User: The target is the putative pre-16S rRNA nuclease from Poribacteria bacterium.

Target sequence: MAILLGLDVGDIRIGVALSDELGVAAHPLCTLTRKNRKVDLIAIADLVSIHKVERVIIGLPISLDGSIGTQAEKVQKFAQRLENVIDIPIEFQDERFTTAEAEDILQELNKDTKEQKELIDEVSAVIILTDYLNQDRETTTAASTNNT

Starting minibinder: SKEERKKEKRKAIEYYKEIEKNIDNFSDEDKLKTGKEGLEFLVNFDDDDDEDDDDDDEDEEDEELDNKMLGLAYNFYRIYKSALQ

Here is the predicted structure of the unmutated complex.
């Protein structure tokens, strides 16, 4: 059983999601307002310690053509620096192929208020972590089918 | 200057490492005060210079010093948070 932390790293806010102890479902945890480089990293390290997280999953906003744009570079640098304060693995989740249902949810939330912008960040983190967990489940299911 | 900044970073790291080594002997009140002060100093060090730091990312020693300061800041944060409870 592994507890995972999902991150949607933006310029102003970081959306945070947490998996359950069984690694089946993802839940919103919080939204962090960015303050400065060190404060932000310490806040994440604290969440890792408090929740006994075993792996961090960070959404990577690669451009549709596969290139690394400015935002993806910022996320990679954030992860590189985070590695210096936590001792658990960090993995990226490619965000290019989010399902149409997830995109509809995000578009509906994005239409409006400040409160909904914080919710958008948390939902984005949940989607990132959920996609990661579903990929792992598909691998496990394929192995079980082969044994039958 | 770049070299003066690195010298100040090394001095801060040495100072706070010595405090960290002795912190277990502090009262809870002194841990709270020292933890907060150390955290605030370390996270705000050189904060005003972030606008023009693209070329500074190529300096390996400066990055290593920043990483050491980050690690110390996290330790002082844990001291502060523990003393609050």

Model: All structures and changes in binding described here are predicted, not measured.

User: Binder M69 only grazes target K38. Verdict on M69->Y?

Model: Predicted to be strongly detrimental. The candidate has no reliable docked arrangement. The ring may be too bulky here, though so slight an original contact explains little. The starting sequence remains the working design.

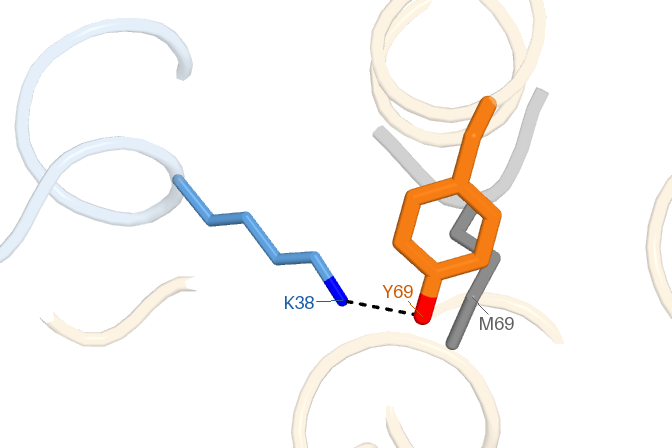
M69->Y beside target K38, with the old side chain gray, the new one orange and the target blue. Each close-up shows one of several predicted models, with close polar atoms joined by dashes; the description keeps to bonds found in a majority of the models.

User: Binder Y77 lies against target I42 and D46, hydrogen-bonding to the latter. What happens to binding with Y77->K?

Model: Predicted binding gets much weaker, with no convincing complex. Lysine could in principle pair with target D46, but probably cannot replace the ring's broad contact with I42.

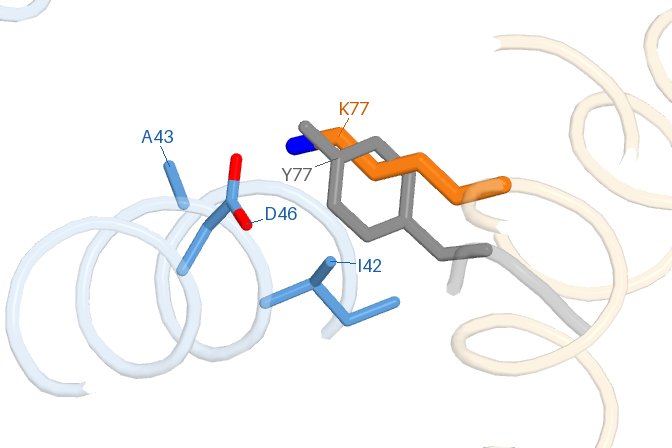
Y77->K with target I42, A43 and D46.

User: Binder loop residues F45 and D50 brush target K38 and R37, respectively. Is F45->H/D50->Q worse at binding than the working design?

Model: Yes, it is predicted to be worse. Neither new residue keeps a steady contact, although binder Y74 gains one with target V85. Losing negative charge near target R37 may contribute, but the two changes cannot be separated.

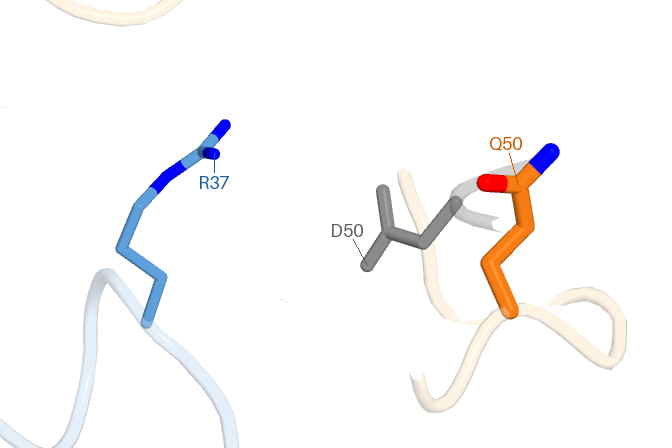
D50->Q with target R37.

User: Binder N67 hydrogen-bonds to target N84, while binder Y77 covers target I42 and D46. Might N67->S/Y77->M be expected to bind more poorly?

Model: Yes, far poorer binding is expected, and the binder's placement becomes uncertain. Serine may be too short for the hydrogen bond, and methionine lacks the flat ring; either could be responsible.

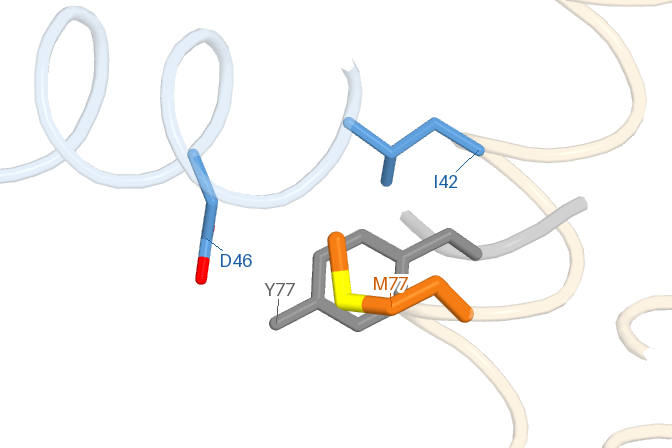
Y77->M with target I42 and D46.

User: Binder V43 touches target K38 and V39, with a backbone hydrogen bond to N36. Binder L70 nestles among target K38, L41 and V85. After V43->N/L70->F, does it bind more or less avidly?

Model: Much less avidly, the predictions suggest, with no dependable binding mode. Asparagine may be too polar for its neighbours, or phenylalanine too large for leucine's niche.

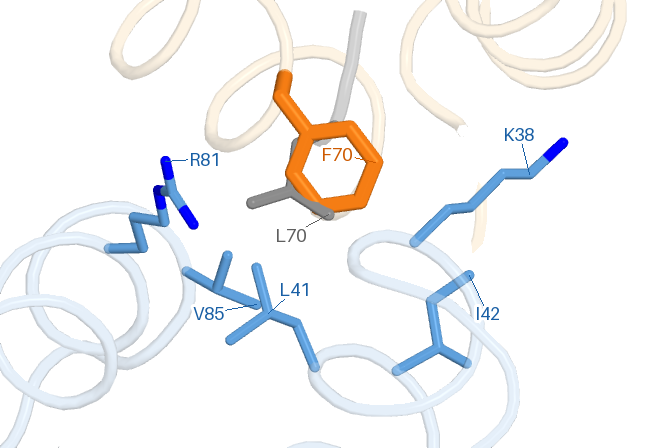
L70->F among target K38, L41, I42, R81 and V85.

User: In the binder's loop, D47 has no steady partner and D50 skims target R37. Verdict on D47->A/D50->E?

Model: Beneficial, as modelled. Binder A47 rests against target N36, while binder E50 lies along target R37 and hydrogen-bonds to its backbone. Alanine's compactness and glutamate's longer reach may each help. Both changes enter the working design.

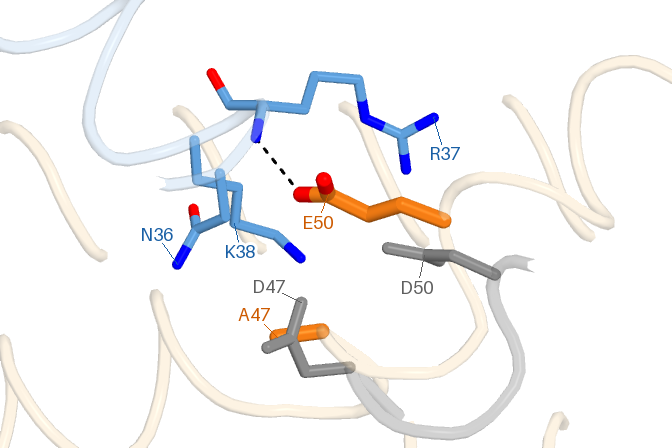
D47->A/D50->E with target N36, R37 and K38.

User: Binder V43 meets target N36, K38 and V39, and binder Y77 meets target I42 and D46. What happens to binding if we go with V43->T/Y77->F?

Model: It is predicted to improve. Threonine, branched like valine, keeps the same contacts. Phenylalanine still touches both target residues but loses the hydrogen bond to D46, suggesting that the ring matters more than the hydroxyl. The contacts do not explain the gain. Both changes carry forward.

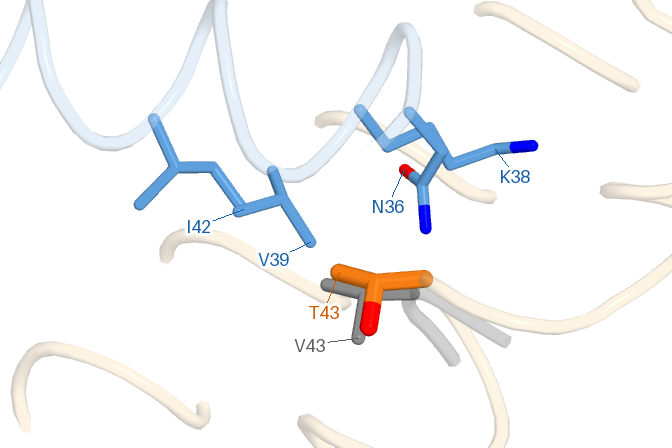
V43->T with target N36, K38, V39 and I42.

User: I13, in the binder's first helix, has no lasting target contact. Is I13->V worse at binding than the working design?

Model: No, they are predicted to be comparable. Valine also stays off the interface, which probably explains this, although binder L70 loses a contact with target I42. The working design keeps I13.

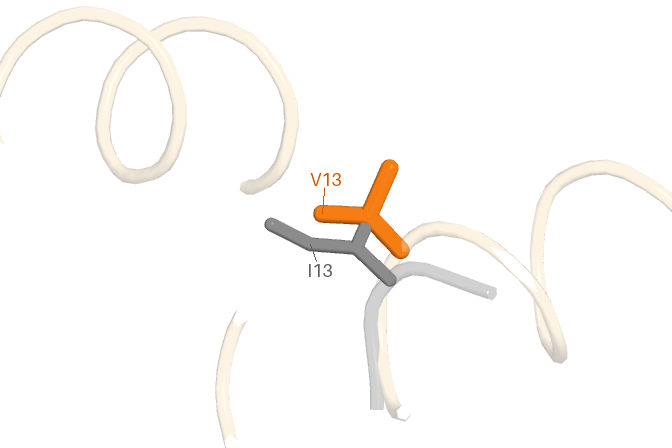
I13->V, with no target residue close enough to draw.

User: Binder loop residue D53 forms salt bridges with target R37 and R81. Might D53->E be expected to bind more poorly?

Model: No, similar binding is expected. Glutamate holds neither bridge, so these pairings may add little, as is common in exposed, flexible loops. The working design keeps D53.

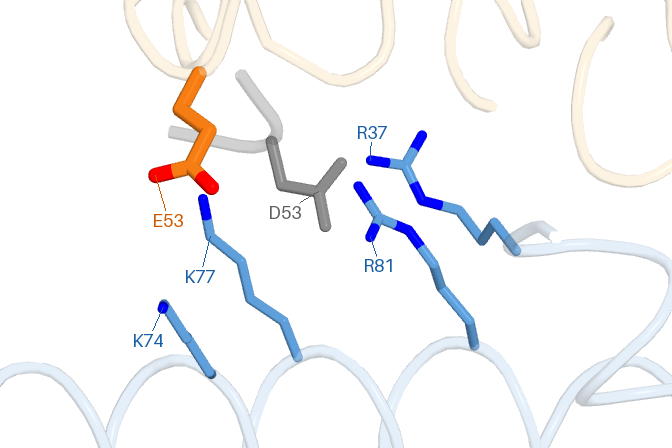
D53->E with target R37, K74, K77 and R81.

User: Y74, on the binder's third helix, presses against target I42 and A45. After Y74->K, does it bind more or less avidly?

Model: Far less avidly, by prediction, and no credible complex emerges. This nonpolar patch probably suits a broad ring much better than a flexible, charged side chain.

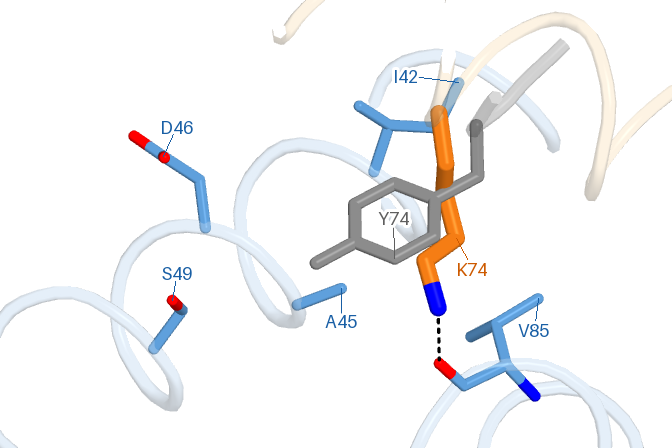
Y74->K with target I42, A45, D46, S49 and V85.

User: Binder A47 touches target N36, and binder E63 forms a salt bridge with target R81. Verdict on A47->E/E63->P?

Model: Strongly detrimental in the predictions. Binder E47 hardly reaches target N36, and the salt bridge disappears. Proline may also distort the third helix, though its effect is not isolated. Added contacts from binder M69, Y74 and K81 to target K38, V85 and D46, respectively, do not compensate.

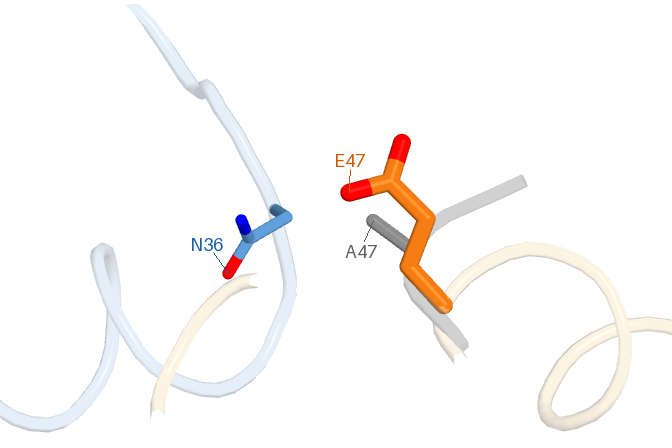
A47->E with target N36.

User: Binder K81 makes a salt bridge with target D46. What happens to binding with K81->R?

Model: Computed binding gets weaker. Arginine keeps the bridge, so the contacts do not explain the loss. Its broader charged tip may fit less comfortably, and lysine stays.

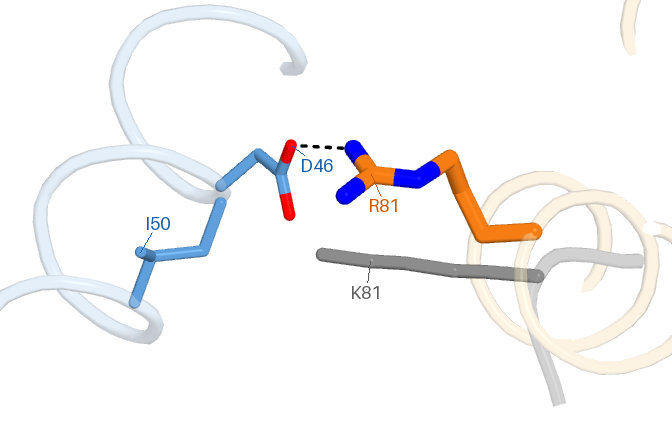
K81->R with target D46 and I50.

User: Binder A47 sits against target N36, and binder A73 just reaches target I42. Is A47->Y/A73->L worse at binding than the working design?

Model: Yes, much worse by prediction, with no well-defined docking. Both changes replace a methyl group with something bulky, so crowding at either site is plausible.

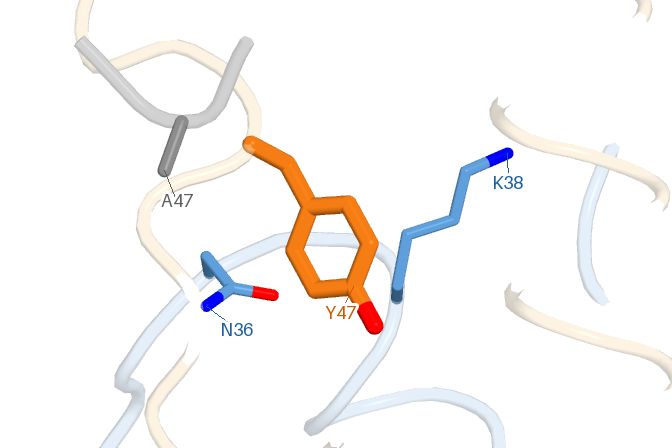
A47->Y with target N36 and K38.

User: G71, in the binder's third helix, makes no steady target contact. Might G71->V be expected to bind more poorly?

Model: No, it is expected to bind better. Valine reaches target N84, and binder Y74 gains contact with target V85, while binder L70 loses target I42. The side chain probably fills unused space, and replacing glycine may steady the helix. V71 joins the working design.

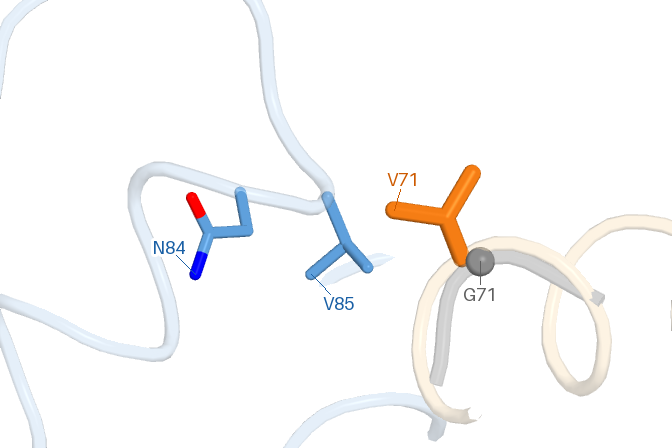
G71->V with target N84 and V85.

User: Binder T43 leans on target K38 and V39, and binder V71 on target N84. After T43->I/V71->R, does it bind more or less avidly?

Model: Less avidly, it seems from the predictions. Isoleucine keeps threonine's contacts, and arginine hydrogen-bonds to the backbone of target N84. However, binder A47 loses target N36, and binder D53 loses its salt bridges. A shifted loop or the loss of valine's close fit could be responsible. Neither change is kept.

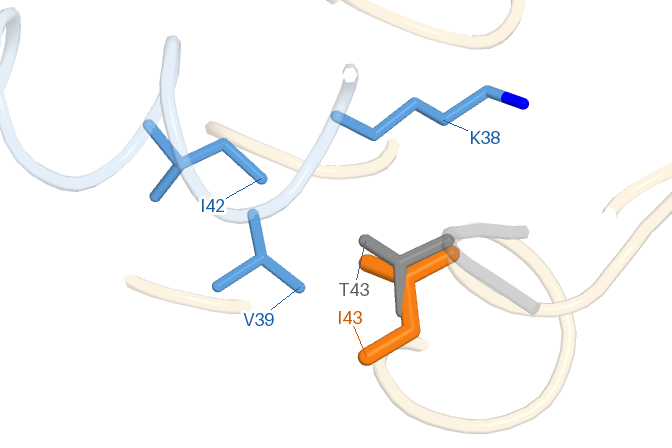
T43->I with target K38, V39 and I42.

User: Binder Y74 spans target I42, A45 and V85, and binder F77 covers target I42 and D46. Verdict on Y74->M/F77->N?

Model: Predicted to be highly detrimental. Methionine keeps target I42 and V85 but loses A45, while asparagine touches I42 and hydrogen-bonds to D46. Binder T43 and N44 gain hydrogen bonds to target N36, and binder L70 regains target I42. These additions apparently cannot make up for the lost aromatic surface, though neither change can be singled out.

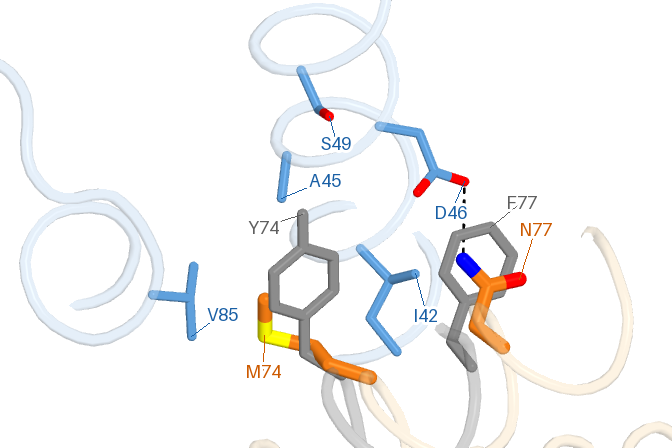
Y74->M/F77->N with target I42, A45, D46, S49 and V85.

User: Which design comes out best overall?

Model: The one carrying V43->T/D47->A/D50->E/G71->V/Y77->F. It has a confidently modelled interface and is predicted to bind far better than the start.

Final sequence: SKEERKKEKRKAIEYYKEIEKNIDNFSDEDKLKTGKEGLEFLTNFDADDEEDDDDDDEDEEDEELDNKMLVLAYNFFRIYKSALQ

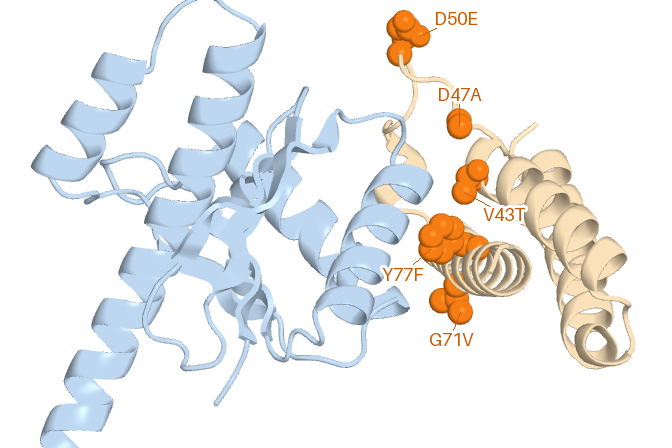
The whole final complex, with the target pale blue, the binder pale orange and the side chains that differ from the start as orange spheres.

User: What does this target want from a binder?

Model: The predictions favor a helix that lays nonpolar side chains across target L41, I42, A45 and V85, with leucine at binder position 70 and aromatic rings at 74 and 77. The ring at 77 needs no hydroxyl. Around this core, binder N67 hydrogen-bonds to target N84 with binder V71 alongside, and lysine is preferred over arginine at binder position 81 for pairing with target D46.

Near target N36 to V39, they favor compact residues, threonine at binder position 43 and alanine at 47, together with glutamate at 50. Each comes from a paired change, and binder E50 is not among the final design's steady contacts. Binder D53 and E63 meet target arginines, although the bridges from D53 appear dispensable.

They disfavor lysine in place of either ring and tyrosine at binder position 69. Paired changes also suggest, less firmly, avoiding proline in the binding helix and extra bulk at 47, 70 or 73. New hydrogen bonds look like a poor trade for close nonpolar contact.